The surface this nanobody covered was a patch of beta strands and connecting loops, mixing charged, polar and hydrophobic side chains with several glycines. It belonged to the UPF0311 protein F9K19_16330 from Alphaproteobacteria. Structures and outcomes here were all computed rather than measured, with each ranking reflecting how a model judged the predicted interface.

Target sequence: MTPHLELVATLSVEIDQPYVVGEIGTGLREMIPIRGGRVGGPLISGRVLPGGADWCLTRADGGIEIWARYTIETHDGVLVSVLNPGVARQDGSGDFVGRTTPQFEVAPGPYAWLREHVFVGTLKTNAAGTDVALSFFRVD

Starting nanobody: DVQLQESGGGLVQAGGSLRLSCAASGSLLSLKQVGWWRQAPGKEREFVARIYPGEFIILADSVKGRFTISIDSAENTLALQMNRLKPEDTAVYYCFAYDKGSYWGQGTQVTVSS

A model of the two together, with the target as the first chain:
Amino acid sequence: MTPHLELVATLSVEIDQPYVVGEIGTGLREMIPIRGGRVGGPLISGRVLPGGADWCLTRADGGIEIWARYTIETHDGVLVSVLNPGVARQDGSGDFVGRTTPQFEVAPGPYAWLREHVFVGTLKTNAAGTDVALSFFRVD
Amino acid sequence: DVQLQESGGGLVQAGGSLRLSCAASGSLLSLKQVGWWRQAPGKEREFVARIYPGEFIILADSVKGRFTISIDSAENTLALQMNRLKPEDTAVYYCFAYDKGSYWGQGTQVTVSS
Repeated sequence: MTPHLELVATLSVEIDQPYVVGEIGTGLREMIPIRGGRVGGPLISGRVLPGGADWCLTRADGGIEIWARYTIETHDGVLVSVLNPGVARQDGSGDFVGRTTPQFEVAPGPYAWLREHVFVGTLKTNAAGTDVALSFFRVD
Repeated sequence: DVQLQESGGGLVQAGGSLRLSCAASGSLLSLKQVGWWRQAPGKEREFVARIYPGEFIILADSVKGRFTISIDSAENTLALQMNRLKPEDTAVYYCFAYDKGSYWGQGTQVTVSS
């Protein structure tokens, strides 16, 4: 059986200057604060709340391990907690491009289906390094 | 806005050495990352080496043990020392800087003959 992807949401996540922890034995640790953002449908729309971050790790081979934690507030007021781990690399244009496996936590209600599916995501930074464009897909 | 200019490319026999240099219009030590990428004909640009100034250095696996990257703070230049060169190192080498965006030099050709 071949899996299919259904678009759940597109996101524009606003990021701040990273805090650099430094080399921790397995790579360079940074914490990249998230200031907020927007979430466009079709299945979830709303905003990204401030207070999250990406605790990324840059490996010696140049690959990046993403570990982003943040909260979405849907347009109808539901809070969805997001853990978005993945991998990324800087491409030859200098942009960061990645693939992720977002995980969601939500109370019972209209978004409870988020607990019953597997999701994948795509990630790309803008040229200025100020925003991250993401798309989340449900695996069907 | 960072302007970058490479020099030091050329033709060298396999097993030989070459030193690339990159001059920058602003302080290299103030940038988030600086480094070298390369592009062989018909291929995508690939990572070679980078410095996070004040933190540490990352080298691509294919060049570890053969290439060394450094900043000369007095001259404000980024260097790539390339030893034990192989024909597969043949490429245009680009100086690269990142600080809220990417900045690229024009490139310098390195050709390694067998």

Numbering runs sequentially along each chain, with no antibody scheme. Mutations are always in the binder, and each mutant was compared with the parent, the best design up to that point.

At the start, Lys32 in the binder's CDR1 formed a salt bridge with target Glu30. In CDR2, Phe56 lay against target Glu23 and Leu28, and Ile58 against target Ala60. In CDR3, Phe96 rested on target Gln90 and Gly94, Tyr98 met the target's own Phe96, and Ser102 hydrogen-bonded to the backbone of target Gly94. Framework Trp37 and Trp104 covered the target's Asp91 to Ser93 turn.

The first mutant, R50S with F56V and F96L, ranked lower. The model could not place it reliably on the target. Binder Arg50 in CDR2 had only grazed target Gly62 and Gln90, so losing the two aromatic rings was the likelier cause, though neither was tested alone.

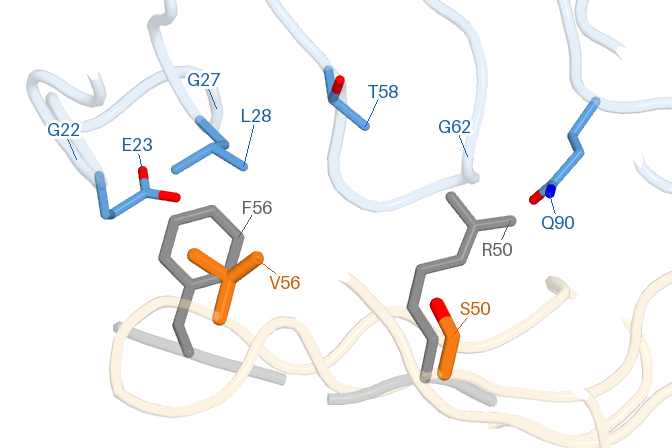
F56V and R50S near target Glu23, Leu28 and Gln90, with old side chains in gray, new ones in orange and target residues in blue. Throughout, dashed lines are the polar contacts of just the one model drawn; some don't hold up in repeat predictions, and the text doesn't count them.

Y52I with K100R also ranked lower and gave no dependable binding mode. Binder Tyr52 had brushed target Leu28 and Thr58, and Lys100 had brushed target Gln17, Ala127 and Ala128. Such light contacts did not explain the result.

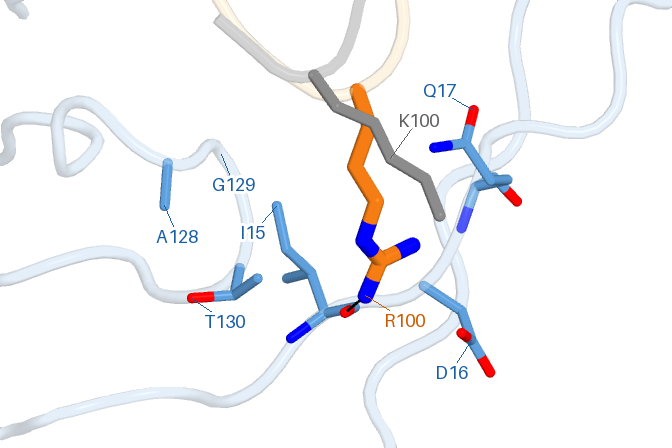
K100R beside target Asp16, Gln17 and Ala128.

Combining R50K, F56Y and F96G gave a lower rank, with the placement again uncertain. The first two swaps were conservative, whereas glycine removed the entire side chain that had covered target Gln90 and Gly94. That made F96G a suspect, but an unproven one.

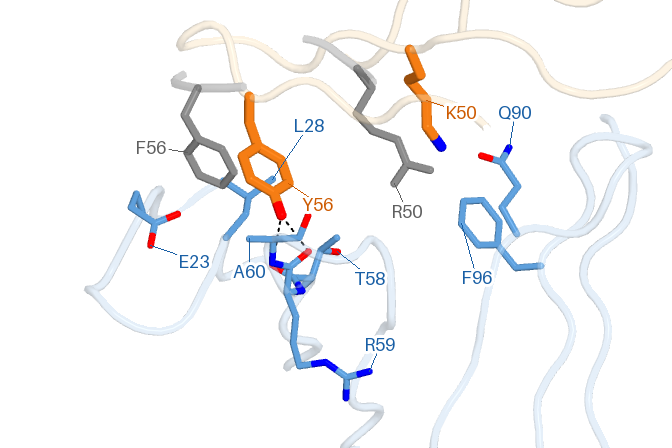
F56Y and R50K with target Glu23, Leu28 and Gln90.

F56G, F96H and S102E together ranked below the parent. No convincing complex emerged. The mutant had lost the ring against target Leu28, made the ring over target Gly94 more polar and replaced a small hydrogen-bonding serine with an acid, any of which could have mattered.

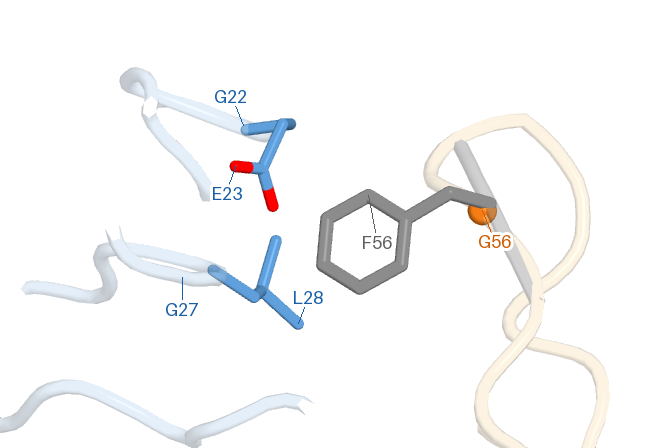
F56G near target Glu23 and Leu28, with the mutant laid onto the parent's pose.

On its own, G101Y ranked lower. The CDR3 glycine had just skimmed target Ala127 and Ala128, and with tyrosine the model settled on no clear pose. Perhaps there was no room for a ring, or the loop needed glycine's backbone freedom.

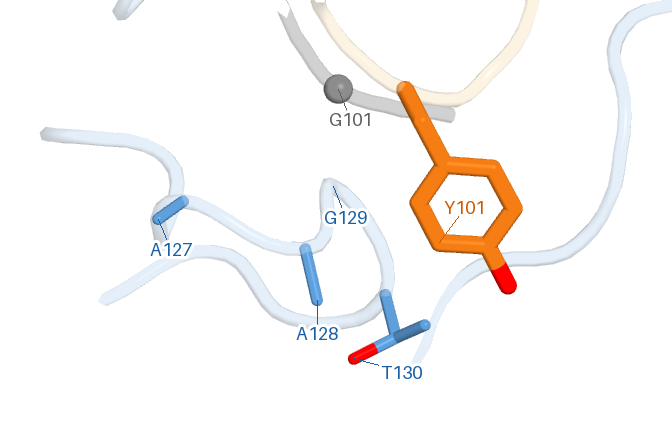
G101Y next to target Ala127 and Ala128.

A lower rank also followed L59F with S102E. Binder Leu59 had made no consistent target contact, while Ser102 had bonded to the backbone of target Gly94. The mutant's docking was too uncertain to show what either replacement did.

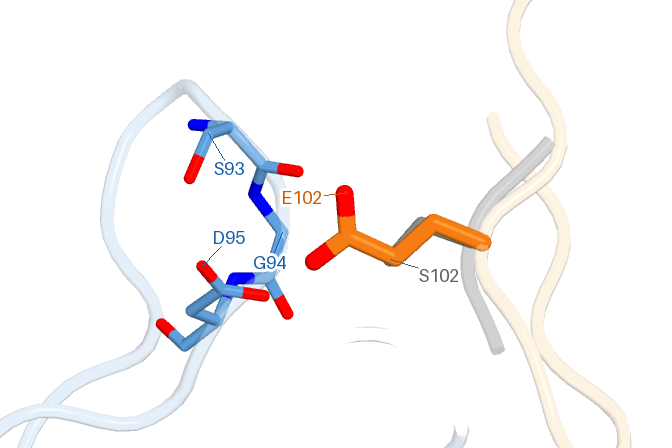
S102E near target Ser93, Gly94 and Asp95, with the mutant superimposed on the parent's pose.

K32H ranked far higher and became the parent. Lysine had offered a salt bridge to target Glu30. Histidine hydrogen-bonded to that same glutamate and also packed against it and target Pro18, while binder Ile58 gained contact with target Gly62. A compact ring with polar nitrogens apparently suited a spot where an acid lay beside a proline, since it could serve both.

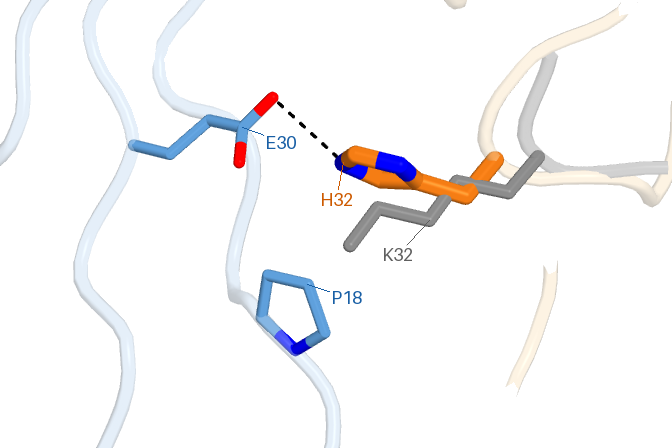
K32H with target Pro18 and Glu30.

The triple mutant F56R, Y98L and S102N ranked lower. In the new parent, binder Phe56 spanned target Glu23, Gly27, Leu28 and Thr58. Arginine kept much of that packing, formed a salt bridge with Glu23 and bonded to the backbone of target Thr58 and Arg59. Binder Leu98 still touched target Phe96, and Asn102 bonded to target Ser93, Asp95 and Ala127, but binder Phe96 lost its contact with target Gln90. The extra polar bonds seemingly did not make up for the lost aromatic packing.

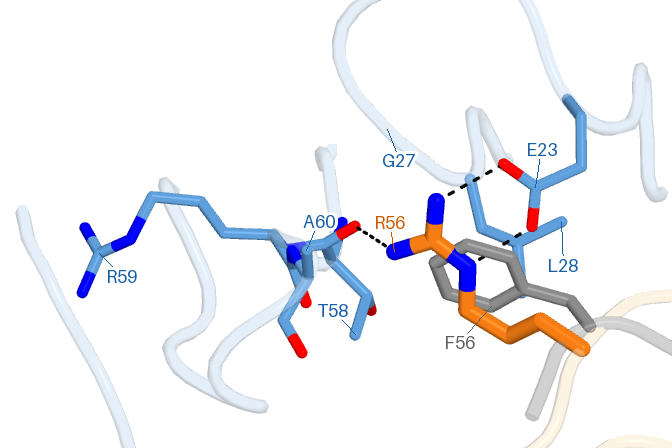
F56R among target Glu23, Leu28, Thr58 and Arg59.

Y98F ranked lower too. Either ring lay against target Phe96, so the contacts left the drop unexplained. Only the hydroxyl had gone, which suggested that it contributed something even without an evident bond to the target.

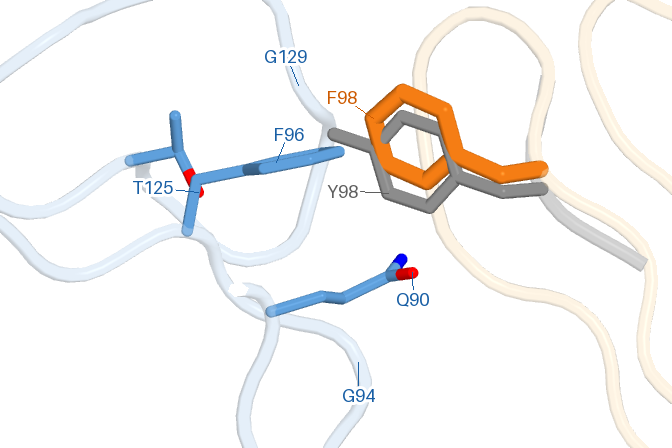
Y98F near target Gln90, Gly94 and Phe96.

With I58Y, the rank fell a long way. The CDR2 isoleucine had sat against target Gly62, whereas tyrosine lay on target Arg59 and Ala60. Binder Tyr52 also lost target Thr58, and binder Phe56 lost target Gly27. The larger ring probably disturbed the seating of its CDR2 neighbors.

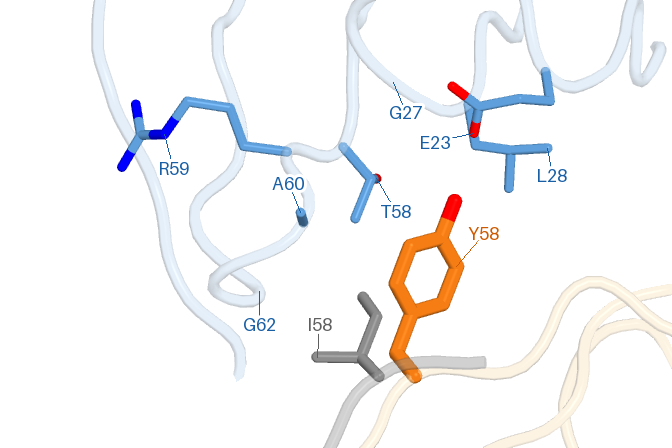
I58Y beside target Arg59, Ala60 and Gly62.

S102E alone ranked far lower. Serine's bond to the backbone of target Gly94 gave way to packing there and a bond to the backbone of target Asp95, which put the glutamate near that aspartate's negative charge. Repulsion was the likely cost, and new bonds from binder Arg50 to target Gln90 and from binder Asp99 to target Gln17 did not offset it.

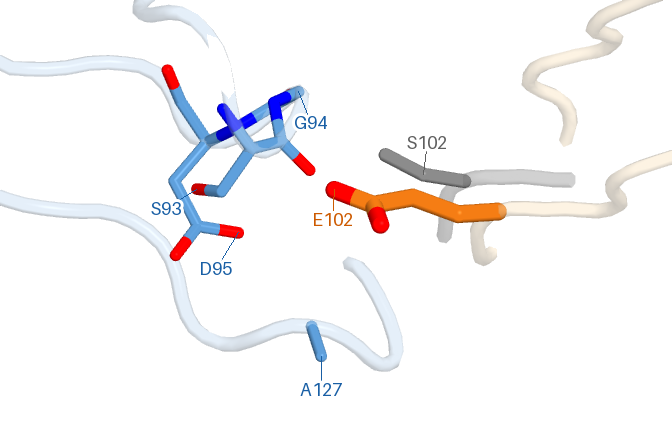
S102E with target Gly94 and Asp95.

Y98L paired with D99H came out lower than the parent. Leucine retained contact with target Phe96, and histidine, like the aspartate before it, only grazed target Gln17. The contacts revealed little, though the result fitted a preference for tyrosine at binder position 98.

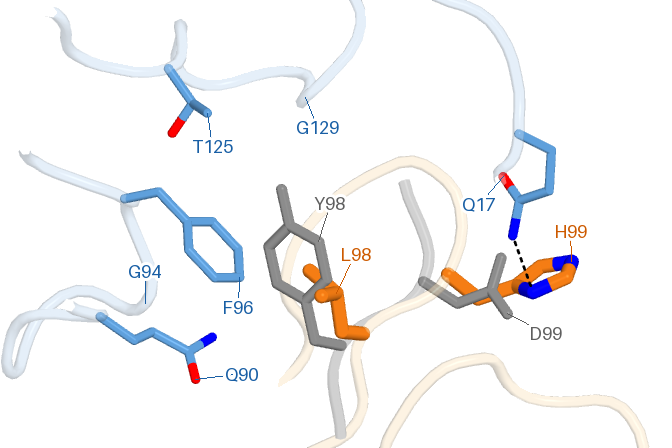
Y98L and D99H near target Phe96 and Gln17.

Y52I, P53A and D99N ranked higher as a set, and all were carried forward. Binder Ile52 kept tyrosine's contact with target Leu28 but gave up target Thr58. Ala53 stayed on target Val20 as proline had, and Asn99 remained at the fringe of target Gln17. Binder Phe56 now reached target Arg59 as well. Smaller aliphatic side chains may have let CDR2 settle against the hydrophobic patch, but no single mutation could be credited.

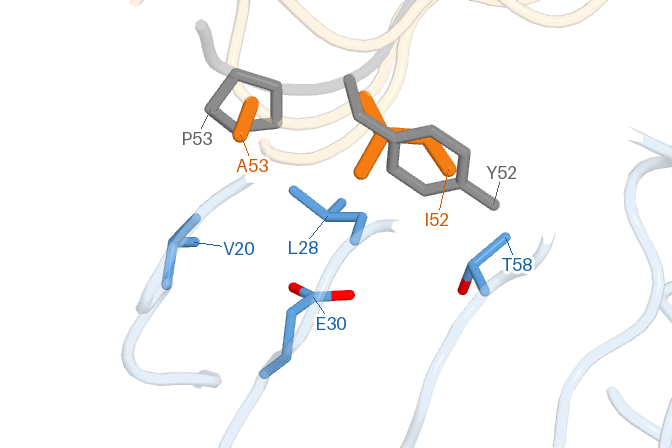
Y52I and P53A against target Val20, Leu28 and Thr58.

The H32L and N99A mutant ranked lower. Leucine preserved the packing against target Pro18 but lost both the contact and the hydrogen bond with target Glu30. Alanine, like asparagine, hardly met target Gln17. The missing glutamate interaction was therefore the more plausible cause.

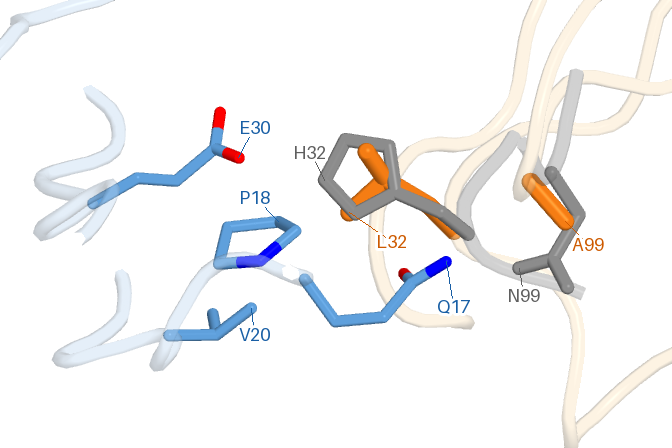
H32L and N99A with target Gln17, Pro18 and Glu30.

R50H with K100R ranked higher, making this the next parent. Binder Lys100 had by now been resting on target Gln17, and arginine kept that contact while adding a salt bridge to target Asp16. His50 gave up arginine's faint contacts with target Gly62 and Gln90. Elsewhere, framework Arg45 bonded to the backbone of target Gly92, and binder Phe56 and Ile58 picked up target Ala60, so the gain could not be assigned to the salt bridge alone. Y52I and K100R, which had ranked lower as a pair in the starting design, were now both in the parent.

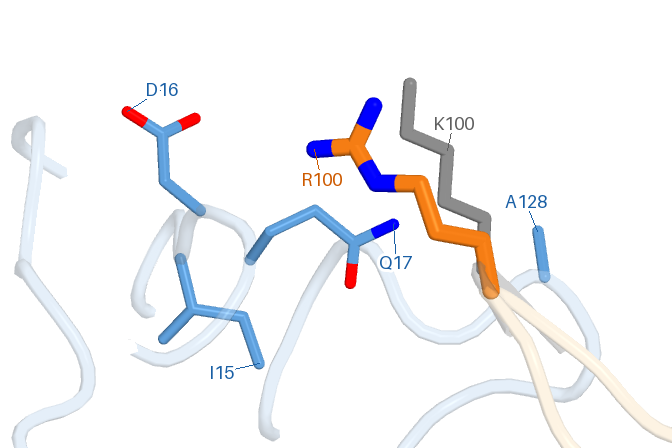
K100R with target Asp16 and Gln17.

E55K with R100L left the rank about level, and the parent was kept. Binder Glu55 had lightly touched target Val20, Gly22, Glu23 and Leu28, while lysine made no lasting contact. Leu100 still lay on target Gln17 but could not pair with target Asp16. Either that salt bridge mattered little, or the other mutation compensated for it.

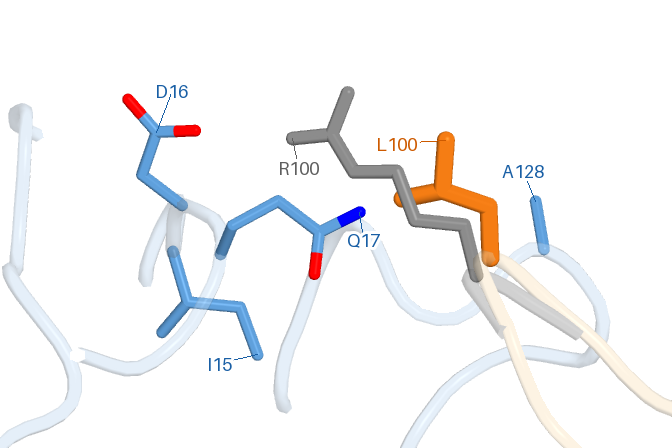
R100L near target Asp16 and Gln17.

H50R with A53V made little difference to the rank and was not retained. The restored arginine hydrogen-bonded to target Gln90, and valine extended alanine's contact from target Val20 to Leu28. However, binder His32 slipped off target Pro18, and target Ala60 lost both its packing with binder Phe56 and its backbone bond with binder Leu59. Gains and losses appeared to cancel.

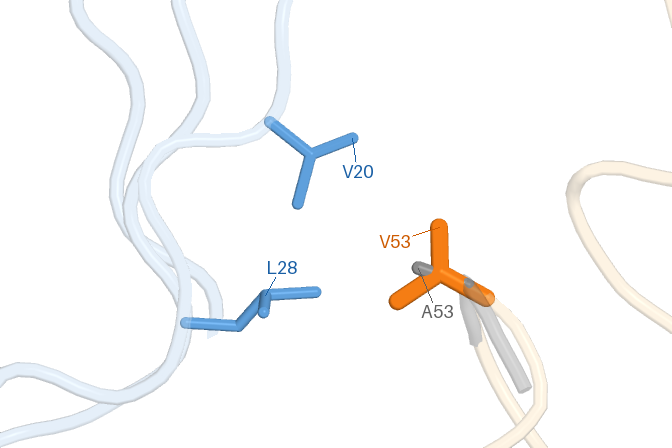
A53V beside target Val20 and Leu28.

F56T, I58Q and S102Y together ranked far lower, and the model could no longer position the binder with confidence. Binder Phe56 had stretched from target Glu23 and Leu28 across to Ala60, with Ile58 covering target Ala60 and Gly62. Polar replacements probably undid that packing. Tyrosine also added bulk where binder Ser102 had only skirted target Ser93, Gly94 and Ala127.

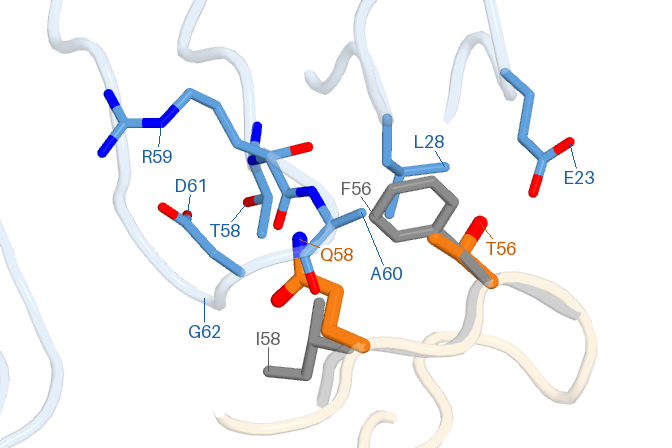
F56T and I58Q near target Leu28, Ala60 and Gly62, with the mutant overlaid on the parent's pose.

The best design overall carried K32H, R50H, Y52I, P53A, D99N and K100R. It ranked far higher than the start and had a confidently predicted interface.

Final nanobody: DVQLQESGGGLVQAGGSLRLSCAASGSLLSLHQVGWWRQAPGKEREFVAHIIAGEFIILADSVKGRFTISIDSAENTLALQMNRLKPEDTAVYYCFAYNRGSYWGQGTQVTVSS

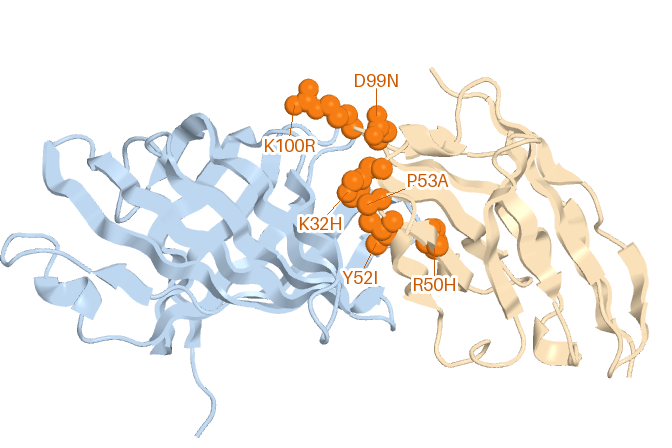
The final complex, with the target in pale blue, the binder in pale orange and side chains that differ from the start as orange spheres.

For this target, the predictions most clearly favored histidine at binder position 32, able to pack against target Pro18 while bonding to Glu30. In CDR2 they favored Phe56 across the target's Glu23, Leu28 and Thr58 to Ala60 surface, with a compact aliphatic Ile58 over target Ala60 and Gly62. Modest hydrophobic residues at binder positions 52 and 53 suited target Leu28 and Val20. On the other side, binder Phe96, Trp37 and Trp104 covered the target's Gln90 to Gly94 stretch, and binder Tyr98 met target Phe96. The case for both binder phenylalanines came only from combined mutations, and the tryptophans were never varied. Arg100 offered a salt bridge to target Asp16, though it did not look essential, and binder positions 50 and 55 seemed tolerant.

The predictions disfavored an acid at binder position 102 next to target Asp95, tyrosine in place of binder Ile58 or Gly101, and removal of the Tyr98 hydroxyl. Extra hydrogen bonds did not rescue mutants that also gave up aromatic packing or brought like charges together.